The target is translation initiation factor 1A from the archaeon Methanoplanus. Its binding site combines a hydrophobic patch, several acidic side chains and the end of the chain.

Target sequence: MEFLASYKGNNNPGEAIIRVKLPNKKKDEIFATADLMLGANHIRVRCYDGITRTGRIKGKIKKRVWIREGDVLIVVPWSFQDEKCDIIYRYTRPQVEWLRKNKYI

Starting nanobody: QVQLVETGGGLVQTGGSLRLSCKASGRTSRIYVNGWFRQAPGKERDFVAKILAINGDTTYADSVKGRFTISRDNASNMVYLLMNNLKPEDTAVYYCAAIRGGYLLSDNAELYDYWGQGTQVTVSS

In silico complex, binder last:
């Protein structure tokens, strides 16, 4: 079960609450940032545990999401090849702003 | 699982210095934060310092700013606490601690997943 938190944008009362997904510790999900596009759906990512990994973009976000250098991601390191991970989520800029303001990143 | 073991505690005179070491062993990947806490007799465990794995940013309790320095050596899985200009009120058992994954929230001890057994620091007047 993912943790969800509310987001209110721009101090505008009555705007829709935007939910911000958080990494699930029980699923080994961690924050990362996109460092370098490697091609063929692979990205070098700097993970929040301080380890740089080769991330593979998972199929369901492949066609819907454009990842750029500096984007904040959720990744899952591989169990037996810790230098690799799956990229499962990309945050939008308002979501990253919320994460920073609330000290999640 | 991760084991944390502190060393370097001892008896030191006021104004002296000590460096505490924390060796991490086991599955040390996915640790976001390394921290130091201390507990004086009859008191709650207090935050001392933390360091973020991703970028090395540090945070200190007000009572130790300018006197204590936390650092991390990723190659050796070591975390250090250099304590300068020690005062009797620094006397406590010092614990190293770590947060595995999740969130980078502050100095709340409840967020730390792994703890060492502690090392005694005694500062005599």
């Amino acid at each position: 079960m993912e943790f969800l938190a509310s987001y209110k944008g721009n101090n505008n009362p009555g705007e829709a609450i935007i939910r911000v997904k958080l990494p699930n510790k029980k699923k080994d999900e961690i924050f990362a940032t996109a460092d370098l596009m490697l091609g063929a759906n692979h990205i070098r990512v700097r993970c929040y545990d301080g380890i740089t990994r080769t991330g593979r973009i998972k199929g369901k976000i492949k066609k819907r999401v454009w990842i750029r250098e500096g984007d904040v991601l959720i990744v899952v390191p591989w169990s037996f090849q810790d230098e690799k991970c799956d990229i499962i989520y990309r945050y939008t800029r308002p979501q990253v702003e919320w994460l920073r303001k609330n000290k999640y990143i | 699982q991760v084991q944390l073991v502190e060393t370097g505690g001892g008896l030191v005179q006021t104004g002296g210095s000590l460096r505490l070491s924390c060796k991490a062993s086991g599955r040390t990947s996915r640790i976001y934060v390394n921290g130091w806490f201390r507990q004086a007799p009859g008191k709650e465990r207090d935050f001392v310092a933390k360091i973020l794995a991703i970028n090395g940013d540090t945070t200190y309790a007000d009572s130790v700013k300018g006197r204590f320095t936390i650092s991390r050596d990723n190659a050796s899985n070591m975390v250090y606490l250099l304590m300068n200009n020690l005062k009797p009120e620094d006397t406590a058992v010092y614990y190293c601690a770590a947060i595995r994954g999740g969130y980078l929230l502050s100095d709340n001890a409840e967020l730390y997943d792994y703890w060492g057994q502690g090392t005694q620091v005694t500062v005599s007047s």

All structures and outcomes here come from computation, not from binding measurements. Each step mutates the incumbent, the best design so far. Residues belong to the nanobody unless marked as the target's.

## Step 1

Problem: What does Y103P+D113T do in CDR3?

Solution: It ranks far worse, and no reliable pose emerges. Y103 lay against target L22 and Y104, while D113 formed a salt bridge with target K25. Losing both together may be too costly.

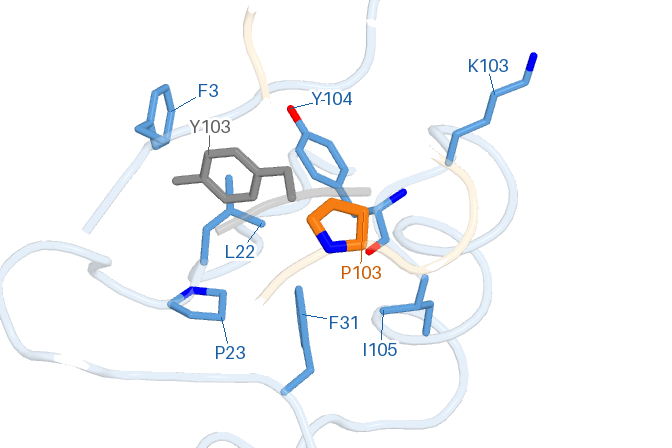
Y103P near target L22 and Y104, with the old side chain gray, the new one orange and target residues blue. Only one of the repeated predictions is pictured each time, with dashes for its possible hydrogen bonds; the description keeps to bonds found in a majority of the models.

## Step 2

Problem: How does V33A+Y103P+L105Y fare?

Solution: The modelled interface improves, making this the incumbent. Y105 keeps leucine's contact with target K103 and also reaches target I105. The backbones of L104 and Y105 now hydrogen-bond to that of target K103, which may outweigh a lost bond from R100 to target K25. P103 retains target Y104 but gives up target L22, and position 33 has no stable contact either way.

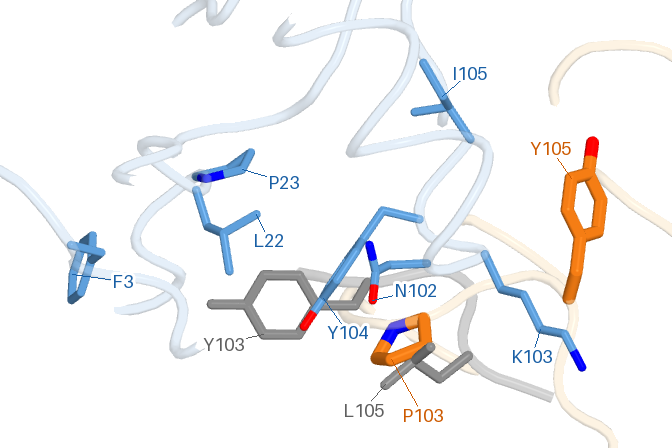
Y103P and L105Y beside target K103, Y104 and I105.

## Step 3

Problem: What follows from I99L+D113T in CDR3?

Solution: The design ranks better and is carried forward. The contacts do not explain why: neither new residue steadily touches the target, and the salt bridge to target K25 disappears. Both mutations from step 1 are now present, so their effect evidently depends on context.

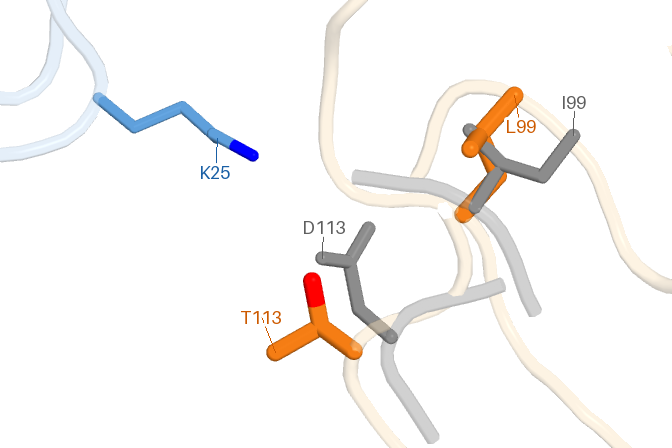
I99L and D113T with target K25.

## Step 4

Problem: Does R30L+L111E help or hurt?

Solution: The variant is predicted to bind more tightly and becomes the incumbent. In CDR1, R30 paired with target D28 and D82 but sat near the positive target R53. Leucine sheds both the salt bridges and that likely repulsion, adds packing against target I30, and keeps the backbone bond to target D49. E111 only grazes target K25, while L104 gains a backbone bond to target Y104. Either mutation could be responsible.

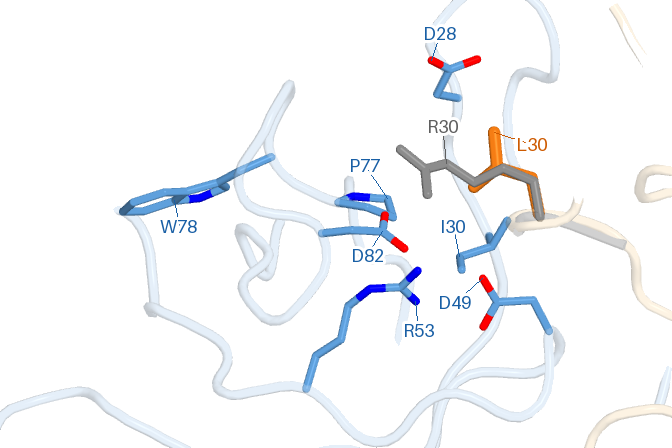
R30L among target D28, I30, R53, P77 and D82.

## Step 5

Problem: How does CDR3 respond to G101K+G102L+P103T?

Solution: The design ranks far worse, with no dependable placement. The glycines brushed target K25, and P103 rested on target Y104. Glycine and proline have unusual backbone preferences, so replacing them may reshape the loop.

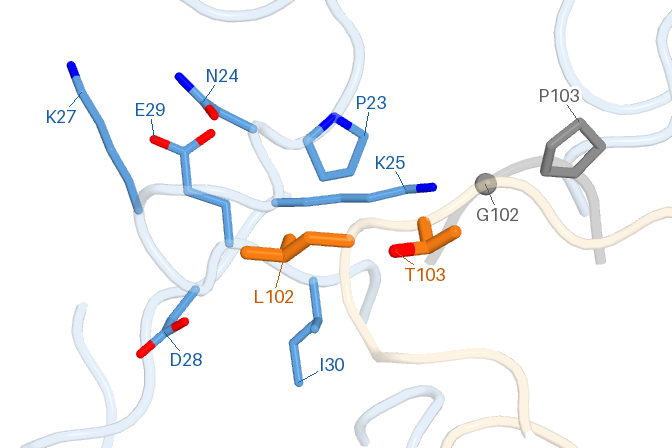
G102L and P103T overlaid on the earlier pose, near target P23 and K25.

## Step 6

Problem: What is the effect of Y32E+A53Y+G102T?

Solution: The modelled interface deteriorates sharply, leaving the pose uncertain. Y32 nestled against target I30, F31 and Y48, where a charged glutamate probably fits poorly. Larger side chains may also crowd position 53, beside target D49, and position 102.

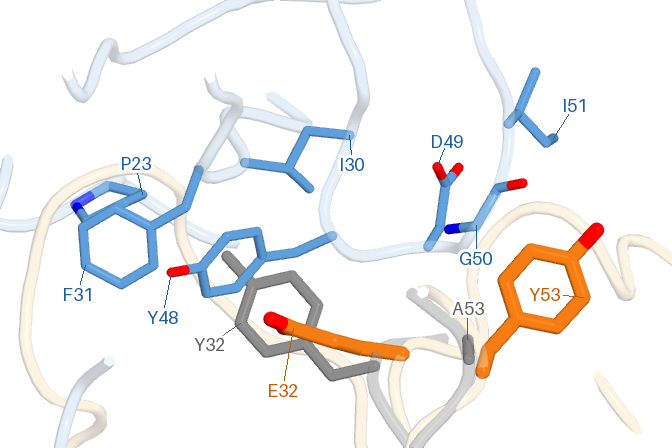
Y32E and A53Y overlaid on the earlier pose, near target F31, Y48 and D49.

## Step 7

Problem: Where does R27Y+L30H+G101Y rank?

Solution: Far below the incumbent. Y27 loses arginine's salt bridges to target D28 and D82, and H30 loses leucine's packing against target D28 and P77. Y101 does lean on target K25, but R100 no longer bonds to that residue's backbone. The added packing apparently cannot repay these losses.

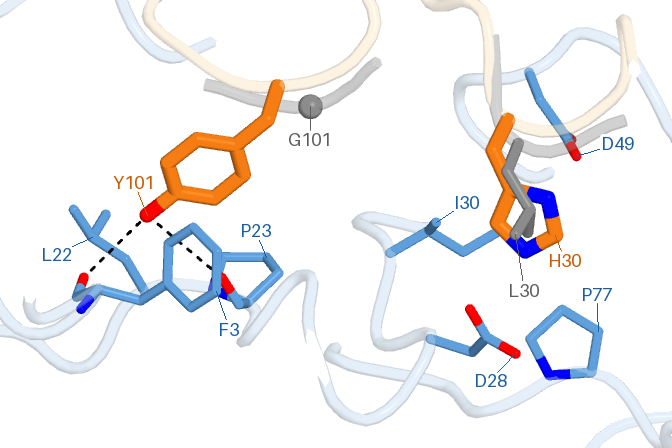
L30H and G101Y with target P23, D28, I30 and P77.

## Step 8

Problem: What happens with I31D+G101L?

Solution: Predicted binding is much weaker, and no clear pose is found. I31 lightly touched target Y48 and D49, so aspartate might be repelled by the latter. Leucine may also restrict a turn that G101 allowed.

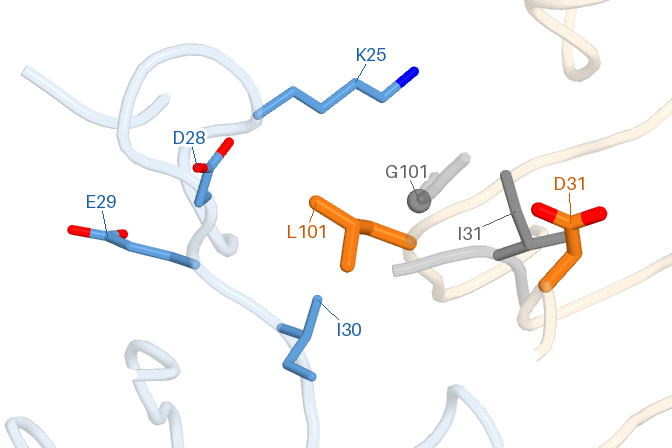
I31D and G101L overlaid on the earlier pose, near target K25 and D28.

## Step 9

Problem: How does G101S+S106R compare?

Solution: It ranks far worse and cannot be placed reliably. S106 skimmed target K103, so arginine could bring like charges together. Losing the glycine beside target K25 is another possible cause.

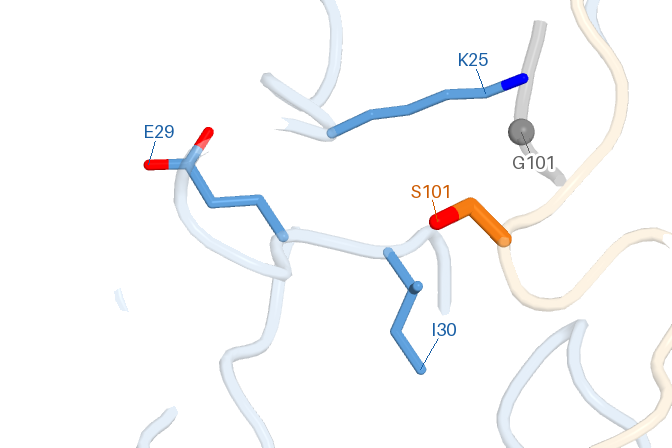
G101S near target K25, E29 and I30.

## Step 10

Problem: What does I54Y+R100K+Y105A do to the complex?

Solution: It is predicted to destabilize it greatly, with no trustworthy pose. Three contact points change at once: I54 against target R46 and Y48, R100 paired with target D28, and Y105 against target K103 and I105. Their contributions cannot be separated.

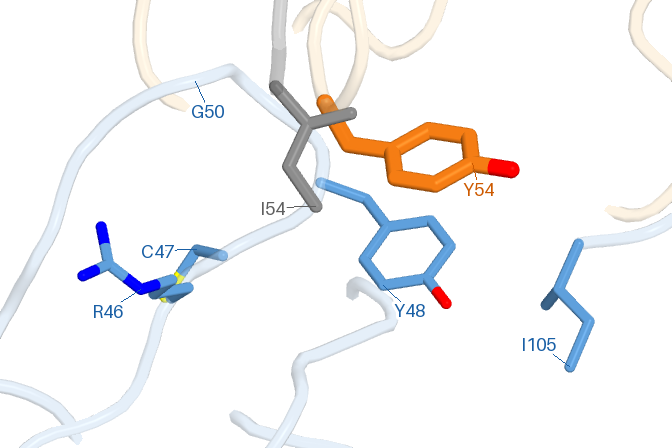
I54Y beside target R46 and Y48.

## Step 11

Problem: What comes of G101Y+L104M?

Solution: The modelled interaction gets much weaker, and the pose is unresolved. L104 rested on target Y48 while its backbone bonded to target K103 and Y104. Flexible methionine may hold that arrangement less well, though G101, next to target K25, changes too.

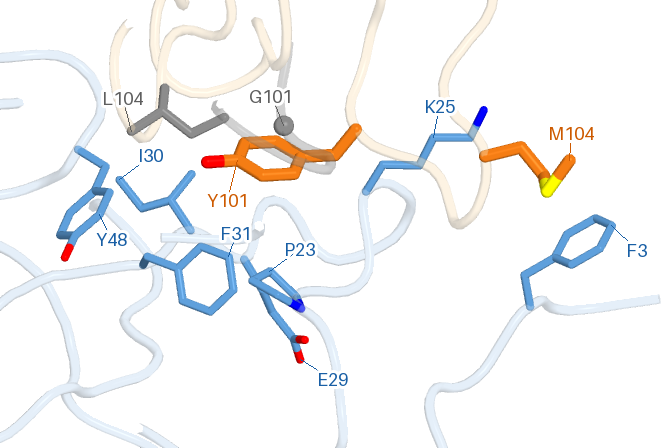
G101Y and L104M with target K25, F31 and Y48.

## Step 12

Problem: How does I31Y+Y105P turn out?

Solution: It ranks far worse, without a convincing pose. Proline lacks an amide hydrogen and constrains the chain, which may disrupt the backbone pairing of position 105 with target K103. Y31 adds bulk where isoleucine only grazed target Y48 and D49.

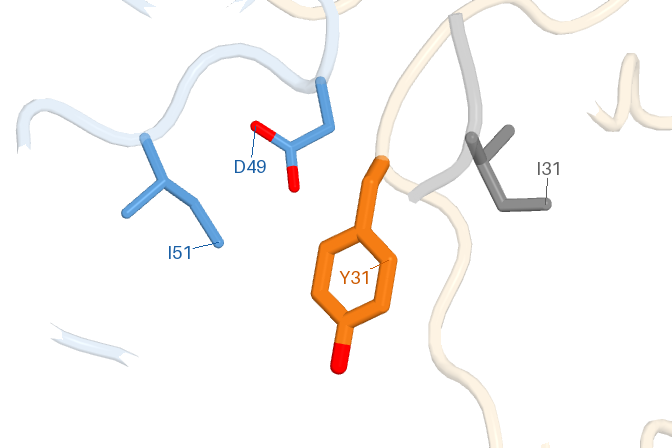
I31Y overlaid on the earlier pose, near target D49 and I51.

## Step 13

Problem: Which way does L30R+I54A move the design?

Solution: It is predicted to bind much more weakly. R30 regains its salt bridge with target D82, but again sits near target R53. A54 still touches target Y48 but loses both packing and a backbone bond with target R46, suggesting that alanine is too small.

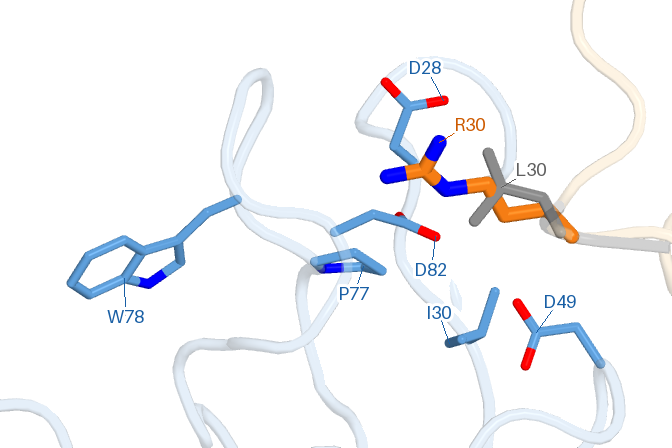
L30R among target D28, I30, P77 and D82.

## Step 14

Problem: What results from Y32H+Y105R?

Solution: The design ranks far worse, with no settled pose. Histidine may be too short to reproduce the hydrogen bond from Y32 to the backbone of target F31. Arginine puts a positive charge where Y105 lay against target K103.

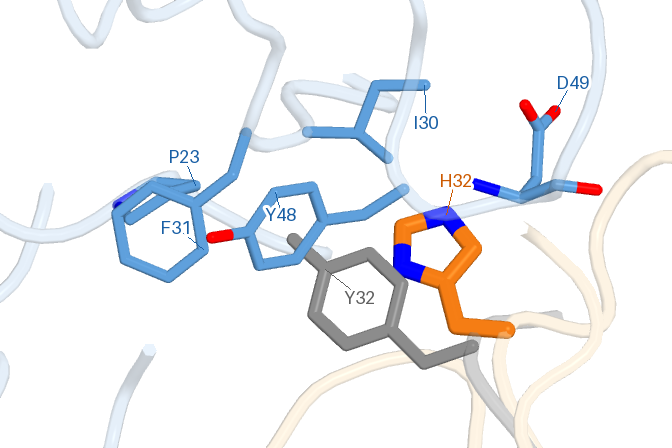
Y32H overlaid on the earlier pose, near target I30, F31 and Y48.

## Step 15

Problem: How does the interface respond to S29E+I31L+G102A?

Solution: The modelled interface deteriorates severely, and placement is uncertain. All three original residues made only glancing contact, so the cause is unclear. Glutamate might be repelled by target D49 and D82, or alanine might strain CDR3.

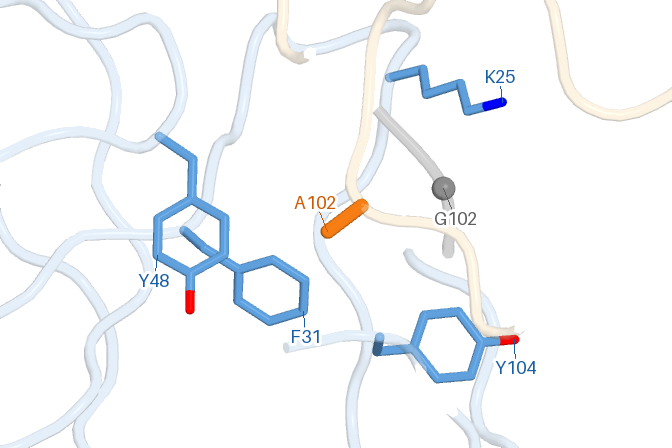
G102A overlaid on the earlier pose, near target K25 and Y104.

## Step 16

Problem: What does S29F+L30I do in CDR1?

Solution: The modelled interaction gets far weaker, and the pose shifts. Neither new residue holds a steady contact, whereas L30 touched target D28, I30 and P77. L104 also loses its backbone bond to target Y104. Added bulk or altered branching may displace the loop.

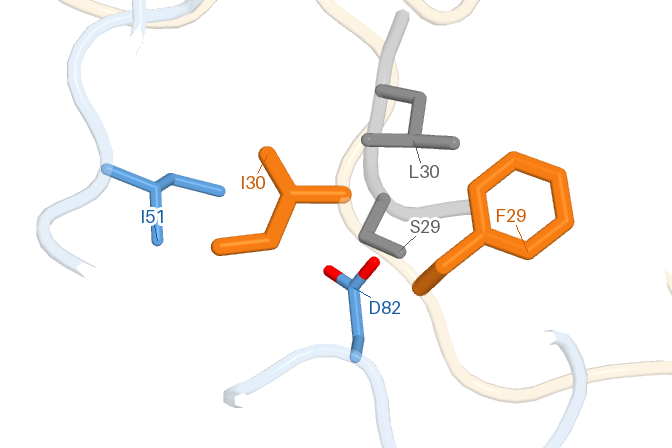
S29F and L30I near target I51 and D82, with the old binder overlaid on the new pose.

## Step 17

Problem: Where does S29F+I31L+G102S land?

Solution: It ranks far worse and lacks a reliable pose. The original contacts, such as S29 with target D49 and G102 with target Y104, were faint and explain little. A change in loop shape is plausible.

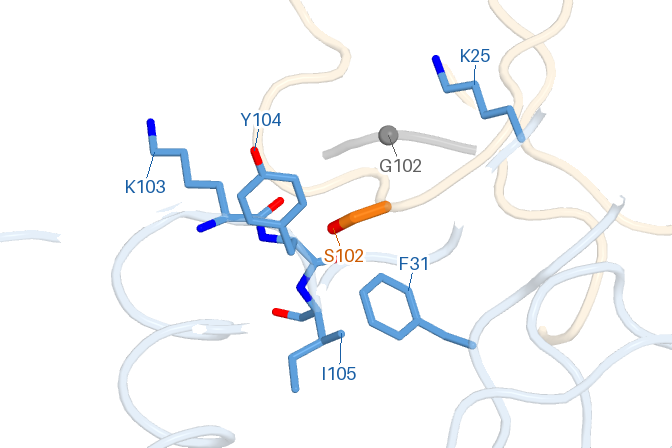
G102S overlaid on the earlier pose, near target K25, F31 and Y104.

## The final design

The best design is the incumbent from step 4, which carries R30L+V33A+I99L+Y103P+L105Y+L111E+D113T and ranks far better than the start.

Final sequence: QVQLVETGGGLVQTGGSLRLSCKASGRTSLIYANGWFRQAPGKERDFVAKILAINGDTTYADSVKGRFTISRDNASNMVYLLMNNLKPEDTAVYYCAALRGGPLYSDNAEEYTYWGQGTQVTVSS

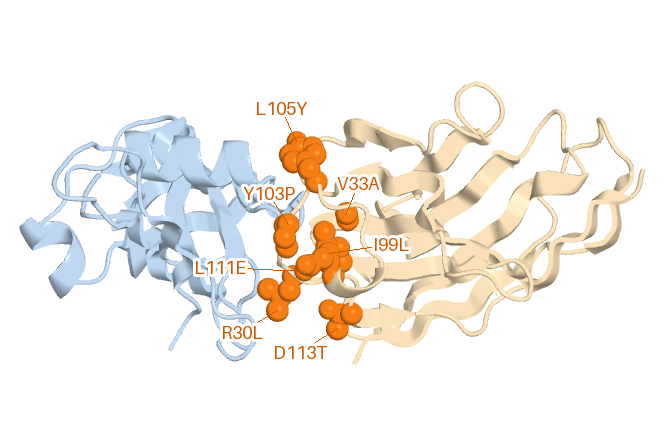
The final complex, with the target pale blue, the binder pale orange and side chains that differ from the start as orange spheres.

In CDR1 and CDR2, the predictions favor arginine at 27 facing target D28 and D82, leucine at 30 against target I30 and P77, tyrosine at 32 on the hydrophobic patch, a small residue at 53, and isoleucine at 54 against target R46 and Y48. In CDR3, they favor R100 paired with target D28, followed by two glycines and then P103, L104 and Y105, which engage the end of the target chain through packing and backbone hydrogen bonds.

They disfavor replacing G101 or G102, swapping Y32 for a smaller polar residue, enlarging S29, or exchanging I31, I54 or Y105. Because every step combines mutations, these preferences are inferred from groups of changes and are not established for any single residue.